# Mutational analysis of a nanobody against a nucleotidyl transferase domain protein

## The starting design

The starting design is a 117-residue nanobody (VHH) directed at a polymerase nucleotidyl transferase domain-containing protein from Eubacteriales. All structures and binding outcomes here are in silico predictions, derived from modelling rather than measurement.

Target sequence: MPQTSNRVNEIVRQYLSALSQNGVPIQAAYLFGSQAKGTAGPYSDIDLIVISKAFKDMPQWRRWEILGDALAEVMEPIEVRGYTPEEIDQAQKQRAGFLYEILSGPETVEYRL

Starting nanobody: QVQLVESGGGLVQSGDSLRLSCTASGRGVFLYILGWYRQAPGKRRELVADISLSGITNYADSVKGRFTISRDNTKDTVYLQMNSLKPEDTAVYYCNAANKFFGVDYWGKGTQVTVSS

A model of the two together, with the target as the first chain:
Amino acid sequence: MPQTSNRVNEIVRQYLSALSQNGVPIQAAYLFGSQAKGTAGPYSDIDLIVISKAFKDMPQWRRWEILGDALAEVMEPIEVRGYTPEEIDQAQKQRAGFLYEILSGPETVEYRL
Amino acid sequence: QVQLVESGGGLVQSGDSLRLSCTASGRGVFLYILGWYRQAPGKRRELVADISLSGITNYADSVKGRFTISRDNTKDTVYLQMNSLKPEDTAVYYCNAANKFFGVDYWGKGTQVTVSS
């Protein structure tokens, strides 16, 4: 079975550690897309979802700022999006939308700190 | 594959308390709604309580006010605090993990709770 490369796993964990050190508690993160499927080429982005209570009552543009600040410590193109646990519950209830489609995929890779 | 391991069952007297634990392991377990079902001899398995990722709880009417479900996501463990136990609570208690993202339920092997009068 295809595996996410050790290089990608190390990059993701480095990013999540940086984010945590910036005061964003990480409940979980999910790698998806070509890196998770084992179909990534040499120029494929790393596609990541981060789940944190810190994003509560926070608009997406503010989440992008926070997530982007941690990217300075990683020299790789990560496409990252942040969600709250409540938004995960809502996606599961609605069974629709981006978050539901991604997390329904069997190839996602879970990270916990 | 998700594995669920229950503990904390036993024989107690009416009016006693008991605390059940269930530790979940495996892929995506964080996303699952965790809960407890019970089945007495000759009866259907029924929901006792469940708790979502964000902490939203649901209880069967027969246990409301006596039982409390809680969840520790750092340990992937769900707890059921059972107070004021009655003989009617006698059953095998099953841990359940349910996830609409994957469309699969997982079940523990169950733990016996027996409440004597």
């Amino acid at each position: 079975m295809p595996q996410t490369s050790n290089r990608v796993n190390e990059i993701v964990r480095q990013y999540l550690s940086a984010l945590s050190q910036n005061g964003v508690p990480i409940q979980a993160a999910y790698l998806f897309g070509s890196q998770a499927k084992g179909t990534a080429g040499p120029y494929s982005d790393i596609d990541l979802i981060v789940i944190s209570k810190a994003f509560k009552d926070m608009p997406q543009w503010r989440r992008w700022e926070i997530l982007g600040d941690a990217l300075a410590e990683v020299m790789e193109p990560i496409e990252v999006r942040g969600y709250t646990p409540e938004e995960i519950d809502q996606a599961q209830k609605q069974r629709a939308g981006f978050l539901y489609e991604i997390l329904s995929g069997p190839e996602t890779v879970e990270y916990r700190l | 594959q998700v594995q669920l391991v229950e503990s904390g069952g036993g024989l107690v007297q009416s009016g006693d308390s008991l605390r059940l634990s269930c530790t979940a392991s495996g892929r995506g377990v964080f996303l699952y709604i965790l809960g407890w079902y019970r089945q007495a001899p000759g009866k259907r398995r029924e929901l006792v309580a469940d708790i979502s990722l964000s902490g939203i709880t649901n209880y069967a009417d027969s246990v409301k006010g006596r039982f409390t479900i809680s969840r520790d996501n750092t340990k992937d463990t769900v707890y059921l605090q059972m107070n004021s136990l009655k003989p009617e609570d006698t059953a095998v208690y099953y841990c359940n993990a349910a996830n609409k993202f994957f469309g699969v339920d997982y079940w523990g092997k169950g733990t016996q709770v027996t409440v004597s009068s």

Residues are numbered sequentially along each chain, not by an antibody scheme. In CDR1, R27 hydrogen-bonds to the backbone of target P106 and T108, F30 rests against target Q27, A28, I51 and R112, and L31 meets target Y30 and Q92. CDR2 residues S52, L53 and S54 gather around target P85 to D89. In CDR3, K100 and F101 lie against the target's helical surface between I88 and S104. Framework N73 and D76 engage target R112 through a backbone hydrogen bond and a salt bridge, respectively.

Each design is built from, and compared with, the best so far, called the reference. Mutations always refer to the nanobody.

## S54R

S54R, in CDR2, causes a large predicted loss. The serine sits against target P85 and E86 and hydrogen-bonds to D89 through both backbone and side chain. Arginine might seem suited to these acidic neighbours, but the complex can no longer be modelled reliably, suggesting that the site has room only for a small residue.

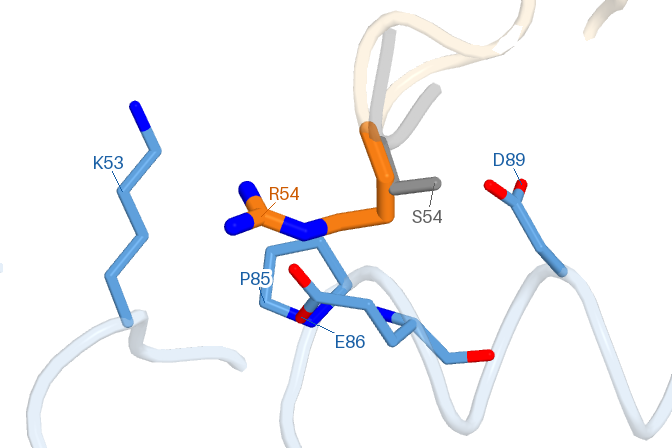
S54R laid onto the reference pose near target P85, E86 and D89, with the old side chain gray, the new one orange and target residues blue. Each close-up shows one of several predicted models, with close polar atoms joined by dashes; some don't hold up in repeat predictions, and the text doesn't count them.

## F101Q

F101Q, in CDR3, is strongly disfavored by the calculation. The phenyl ring contacts target I88, A91, Q92, Y100, L103 and S104, a largely hydrophobic patch. With glutamine no dependable binding mode emerges, probably because a polar amide is a poor substitute for the ring there.

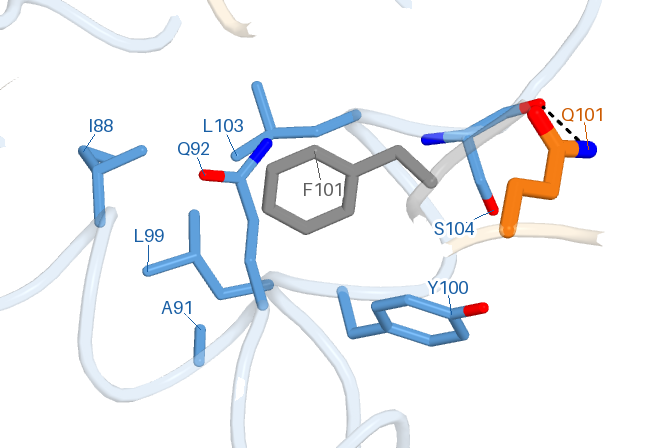
F101Q among target I88, A91, Y100 and L103.

## R27N and S52D

With R27N in CDR1 and S52D in CDR2, computed binding falls sharply. The nanobody's placement becomes uncertain, so the new contacts are unknown. Asparagine may be too short to reach the backbone of target P106 and T108, while aspartate would put a negative charge beside target D89, the serine's former partner. Either could be responsible.

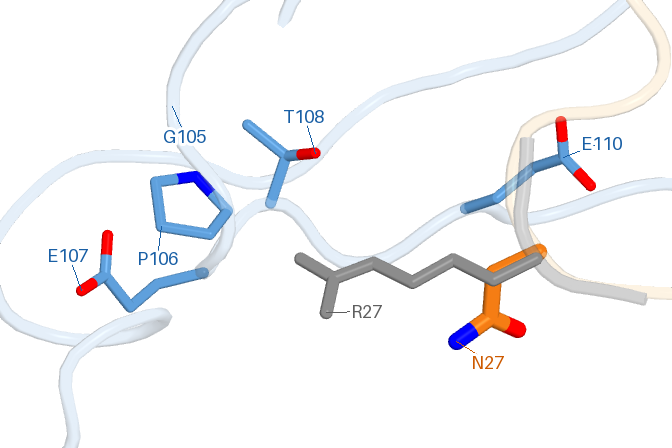
R27N overlaid on the reference pose near target P106 and T108.

## F101A

F101A underperforms in silico. Alanine only grazes target Y100 and S104, and the neighbouring nanobody K100 loses its backbone hydrogen bond to target Q92. Together with the glutamine result, this suggests that the patch needs a large nonpolar group, and tolerates being left empty better than it tolerates a polar occupant.

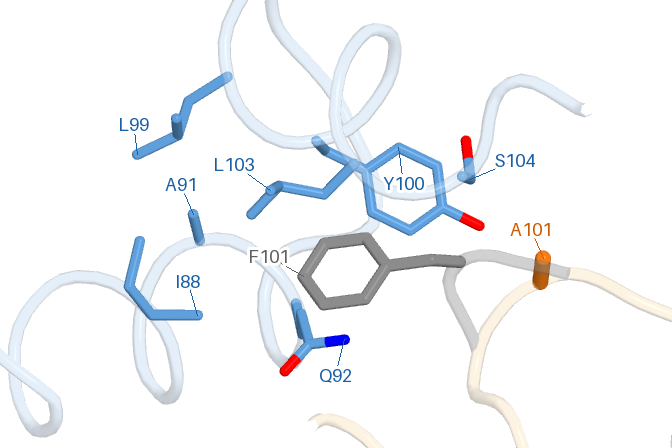
F101A facing target I88, Y100, L103 and S104.

## Y32F and K100R

Y32F in CDR1 and K100R in CDR3 together give a predicted gain, and this design becomes the reference. Position 32 has no persistent target contact with either ring. At position 100, the backbone hydrogen bond to target Q92 remains, while that to target Y100 gives way to one with R95. Nanobody F102 also comes to rest on target G105 and P106. CDR3 may be seated better, but neither mutation can be credited alone.

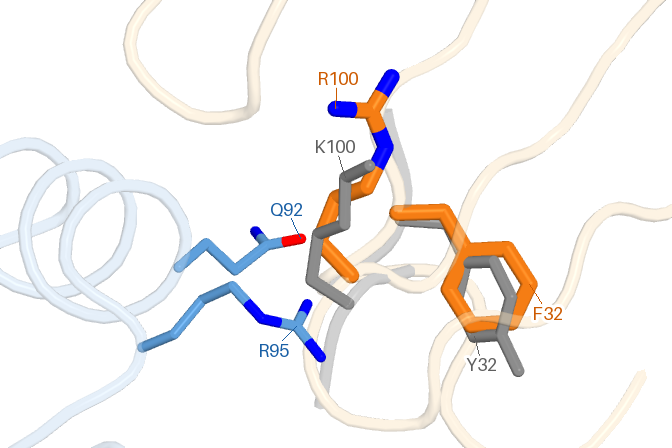
K100R and Y32F, with target Q92 and R95.

## F30M and S54Y

The calculation heavily disfavors F30M in CDR1 combined with S54Y in CDR2, and cannot place the nanobody with confidence. Flexible methionine replaces a flat ring lying on target Q27, A28, I51 and R112, while bulky tyrosine replaces the serine bonded to target D89. This design does not separate their effects.

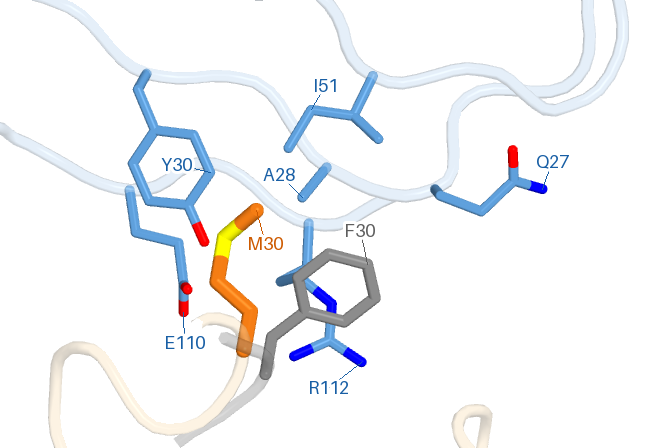
F30M superposed on the reference pose near target Q27, A28, I51 and R112.

## F101Q alongside F32 and R100

Introduced into the current reference, F101Q again brings a large predicted loss. The ring's contacts, from target I88 to S104, are those it had at the start, and glutamine once more leaves the complex ill-defined. The mutations carried forward evidently do not relieve the dependence on this hydrophobic anchor.

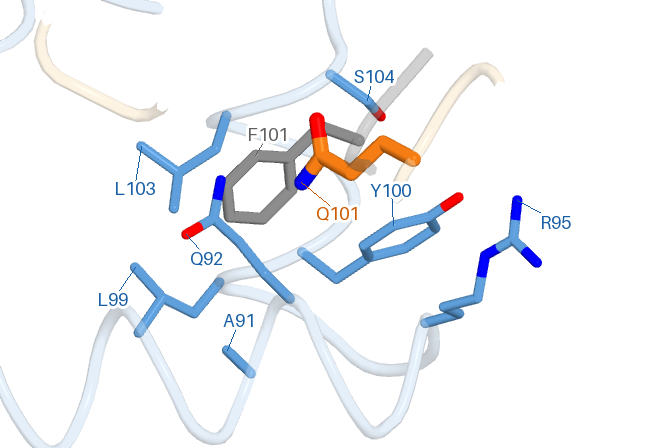
F101Q beside target A91, Q92, Y100 and L103.

## L53D and R100A

Computed binding drops steeply with L53D in CDR2 and R100A in CDR3, and no reliable arrangement is found. The leucine covers target P85 and I88, and its backbone bonds to D89, so aspartate would bring charge to a nonpolar spot beside another acid. Alanine removes the arginine side chain lying along target Q92. Both are plausible causes.

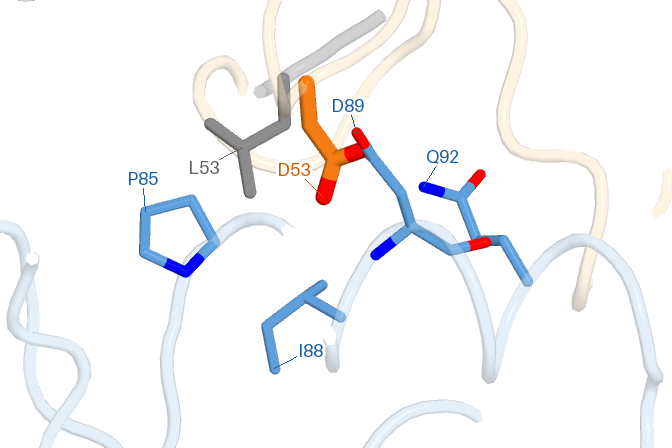
L53D placed on the reference pose near target P85, I88 and D89.

## A98W

A98W, in CDR3, leaves computed binding essentially unchanged and is not retained. Like alanine, tryptophan only brushes target Q92. Nanobody R100 gains a backbone hydrogen bond to target Y100 and contact with target R95, though this brings like charges together. Meanwhile, nanobody L31 loses its backbone bond to target Q92, and F101 and F102 lose contact with target S104. These shifts may roughly cancel.

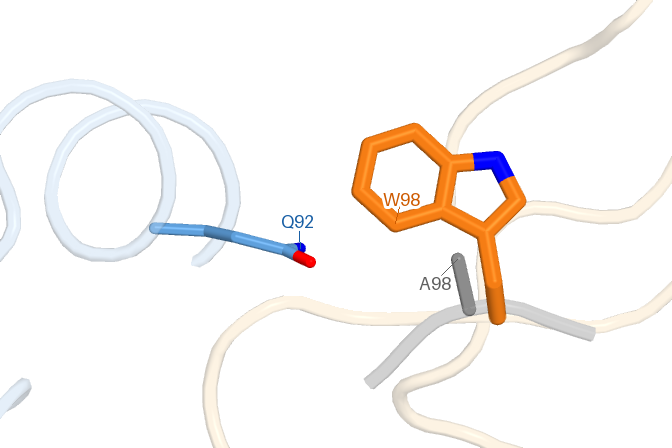
A98W next to target Q92.

## S52T

S52T, in CDR2, is neutral in the calculation, so the reference keeps serine. Threonine preserves the hydrogen bond to target D89, and its extra methyl group appears to be accommodated without benefit.

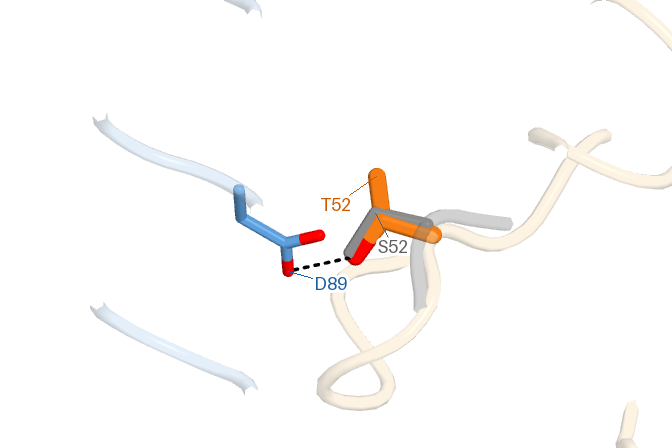
S52T next to target D89.

## S54Y

On its own, S54Y severely underperforms in silico, again without a well-defined complex. It is therefore sufficient for a loss like that of the F30M and S54Y pair, leaving the effect of methionine unknown. Tyrosine has a hydroxyl, but presumably cannot fit where serine nestles against target P85, E86 and D89. As with arginine, size is the likely problem.

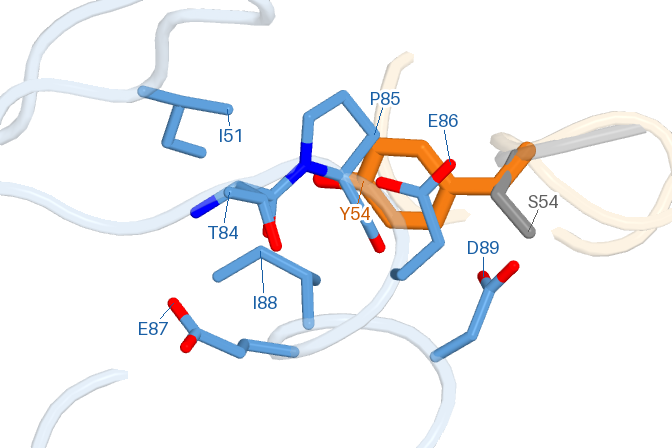
S54Y overlaid on the reference pose near target P85, E86 and D89.

## V29L and R100P

V29L in CDR1 with R100P in CDR3 is disfavored by the calculation. Valine has no lasting target contact, whereas leucine lightly meets target R112, which nanobody F30 ceases to contact. Proline still lies against target Q92 and keeps the backbone bond to R95, but loses the one to Q92, consistent with its lack of an amide hydrogen. The cost could arise in either loop.

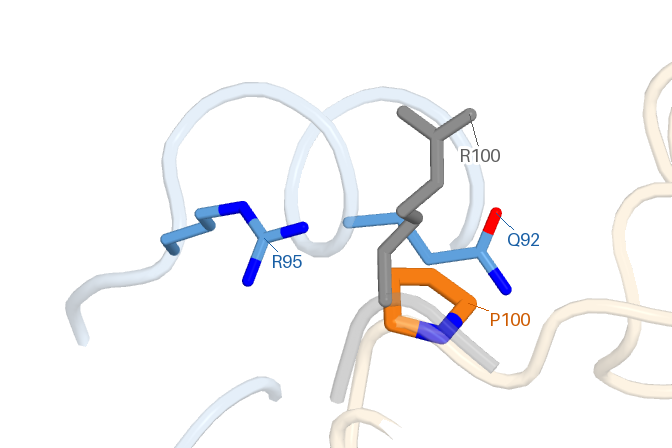
R100P with target Q92 and R95.

## F30N

F30N, in CDR1, produces a large predicted loss. Asparagine keeps contact with target R112 but gives up Q27, A28 and I51, and nanobody F102 also leaves target G105 and P106. A small polar side chain probably cannot cover the strand surface that the ring occupies, and the effect seems to extend to CDR3.

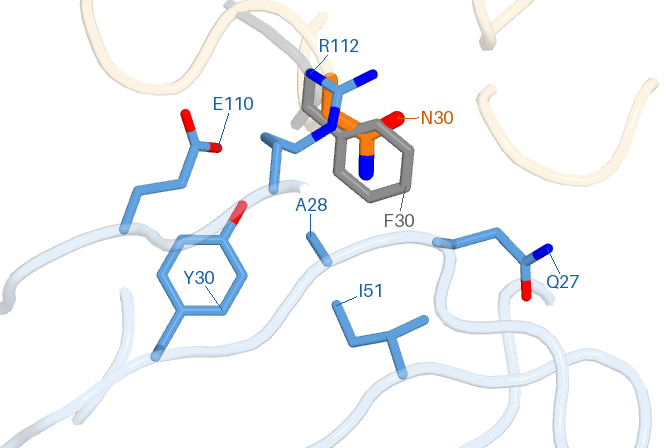
F30N near target Q27, A28, I51 and R112.

## G28S

Computed binding goes up with G28S, in CDR1, and this design becomes the reference. Glycine makes only marginal contact with target E110, whereas serine hydrogen-bonds to both E110 and R112. A hydroxyl can both donate and accept hydrogen bonds, which suits this oppositely charged pair. The new bonds apparently outweigh the loss of contact between nanobody F101 and target A91.

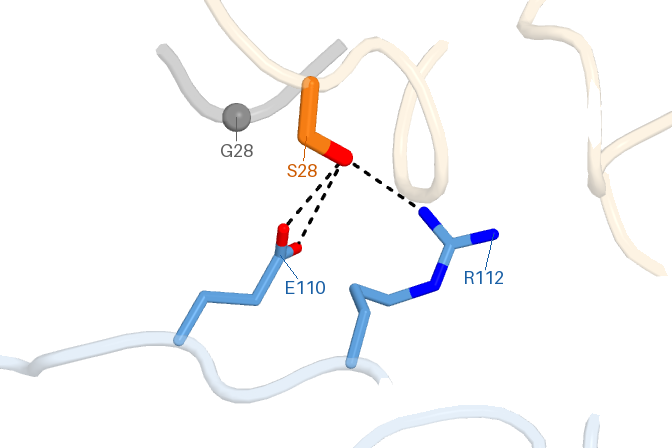
G28S by target E110 and R112, with the earlier nanobody laid onto the new pose.

## F102R

F102R, in CDR3, outperforms the reference in silico and replaces it. Phenylalanine contacts target S104, G105 and P106; arginine keeps S104 and P106, and nanobody F101 regains target A91. The contacts do not clearly explain the gain, although a flexible, charged side chain may suit this site at the end of a helix and let the adjacent ring settle.

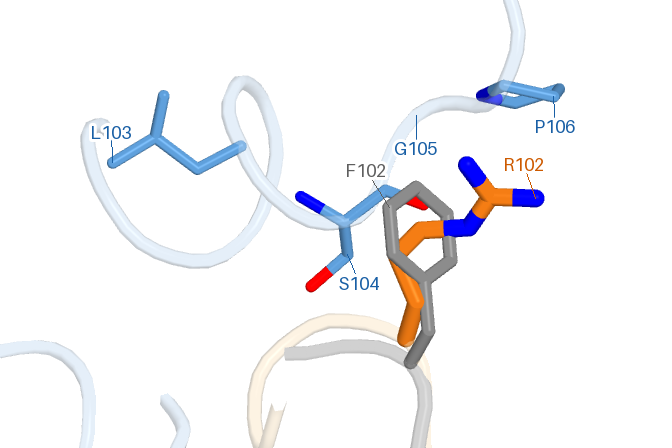
F102R alongside target S104, G105 and P106.

## L31I

L31I, in CDR1, makes no appreciable difference to predicted binding, and leucine is kept. Leucine contacts target Y30 and L103, whereas isoleucine meets target I88, apparently an even exchange of hydrophobic partners.

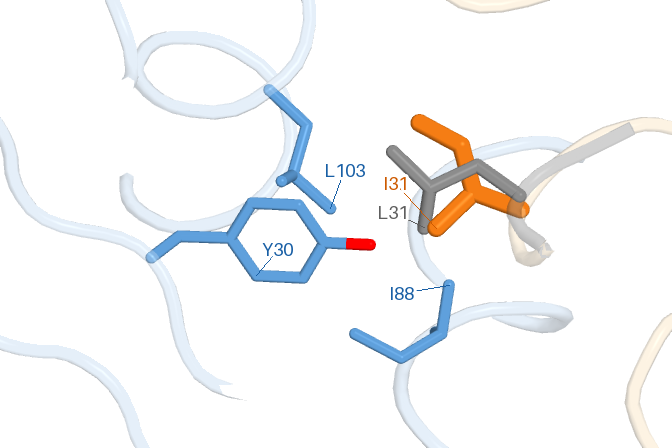
L31I among target Y30, I88 and L103.

## The resulting design

The best design carries G28S, Y32F, K100R and F102R. It far outperforms the starting nanobody in silico, and its interface is modelled with confidence.

Final nanobody: QVQLVESGGGLVQSGDSLRLSCTASGRSVFLFILGWYRQAPGKRRELVADISLSGITNYADSVKGRFTISRDNTKDTVYLQMNSLKPEDTAVYYCNAANRFRGVDYWGKGTQVTVSS

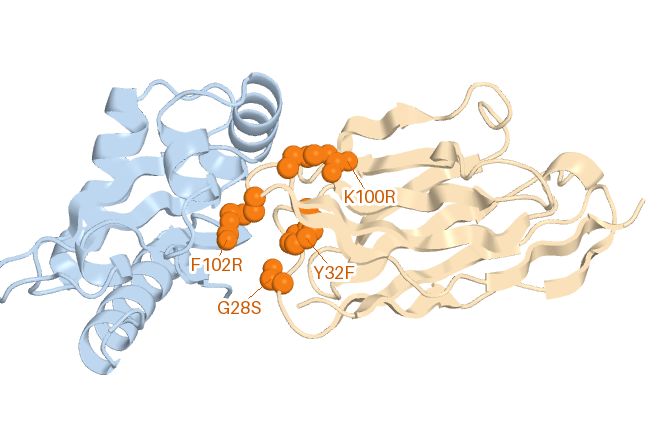
The whole final complex, with the target pale blue, the nanobody pale orange and side chains that differ from the start as orange spheres.

## What the target wants from a binder

The predictions favor large hydrophobic anchors, here phenylalanines, at nanobody position 30, over target A28 and I51, and position 101, against target I88, A91, Y100 and L103. Nonpolar L31 and L53 extend this surface, with isoleucine equally acceptable at 31.

They also favor small hydroxyl side chains beside the target's charges: serine at nanobody position 28 for target E110 and R112, and serine or threonine at 52 with serine at 54 for target D89. Arginine is preferred to phenylalanine at nanobody position 102, while arginine at 100 is supported only jointly with F32. Framework N73 and D76 engage target R112 in both the starting and final designs, but remain untested.

The calculations argue most clearly against bulk at nanobody position 54 and against small or polar replacements for the anchors. Acidic residues at 52 or 53, near target D89, and alanine or proline at 100 also look unfavorable, although each is tested only in combination.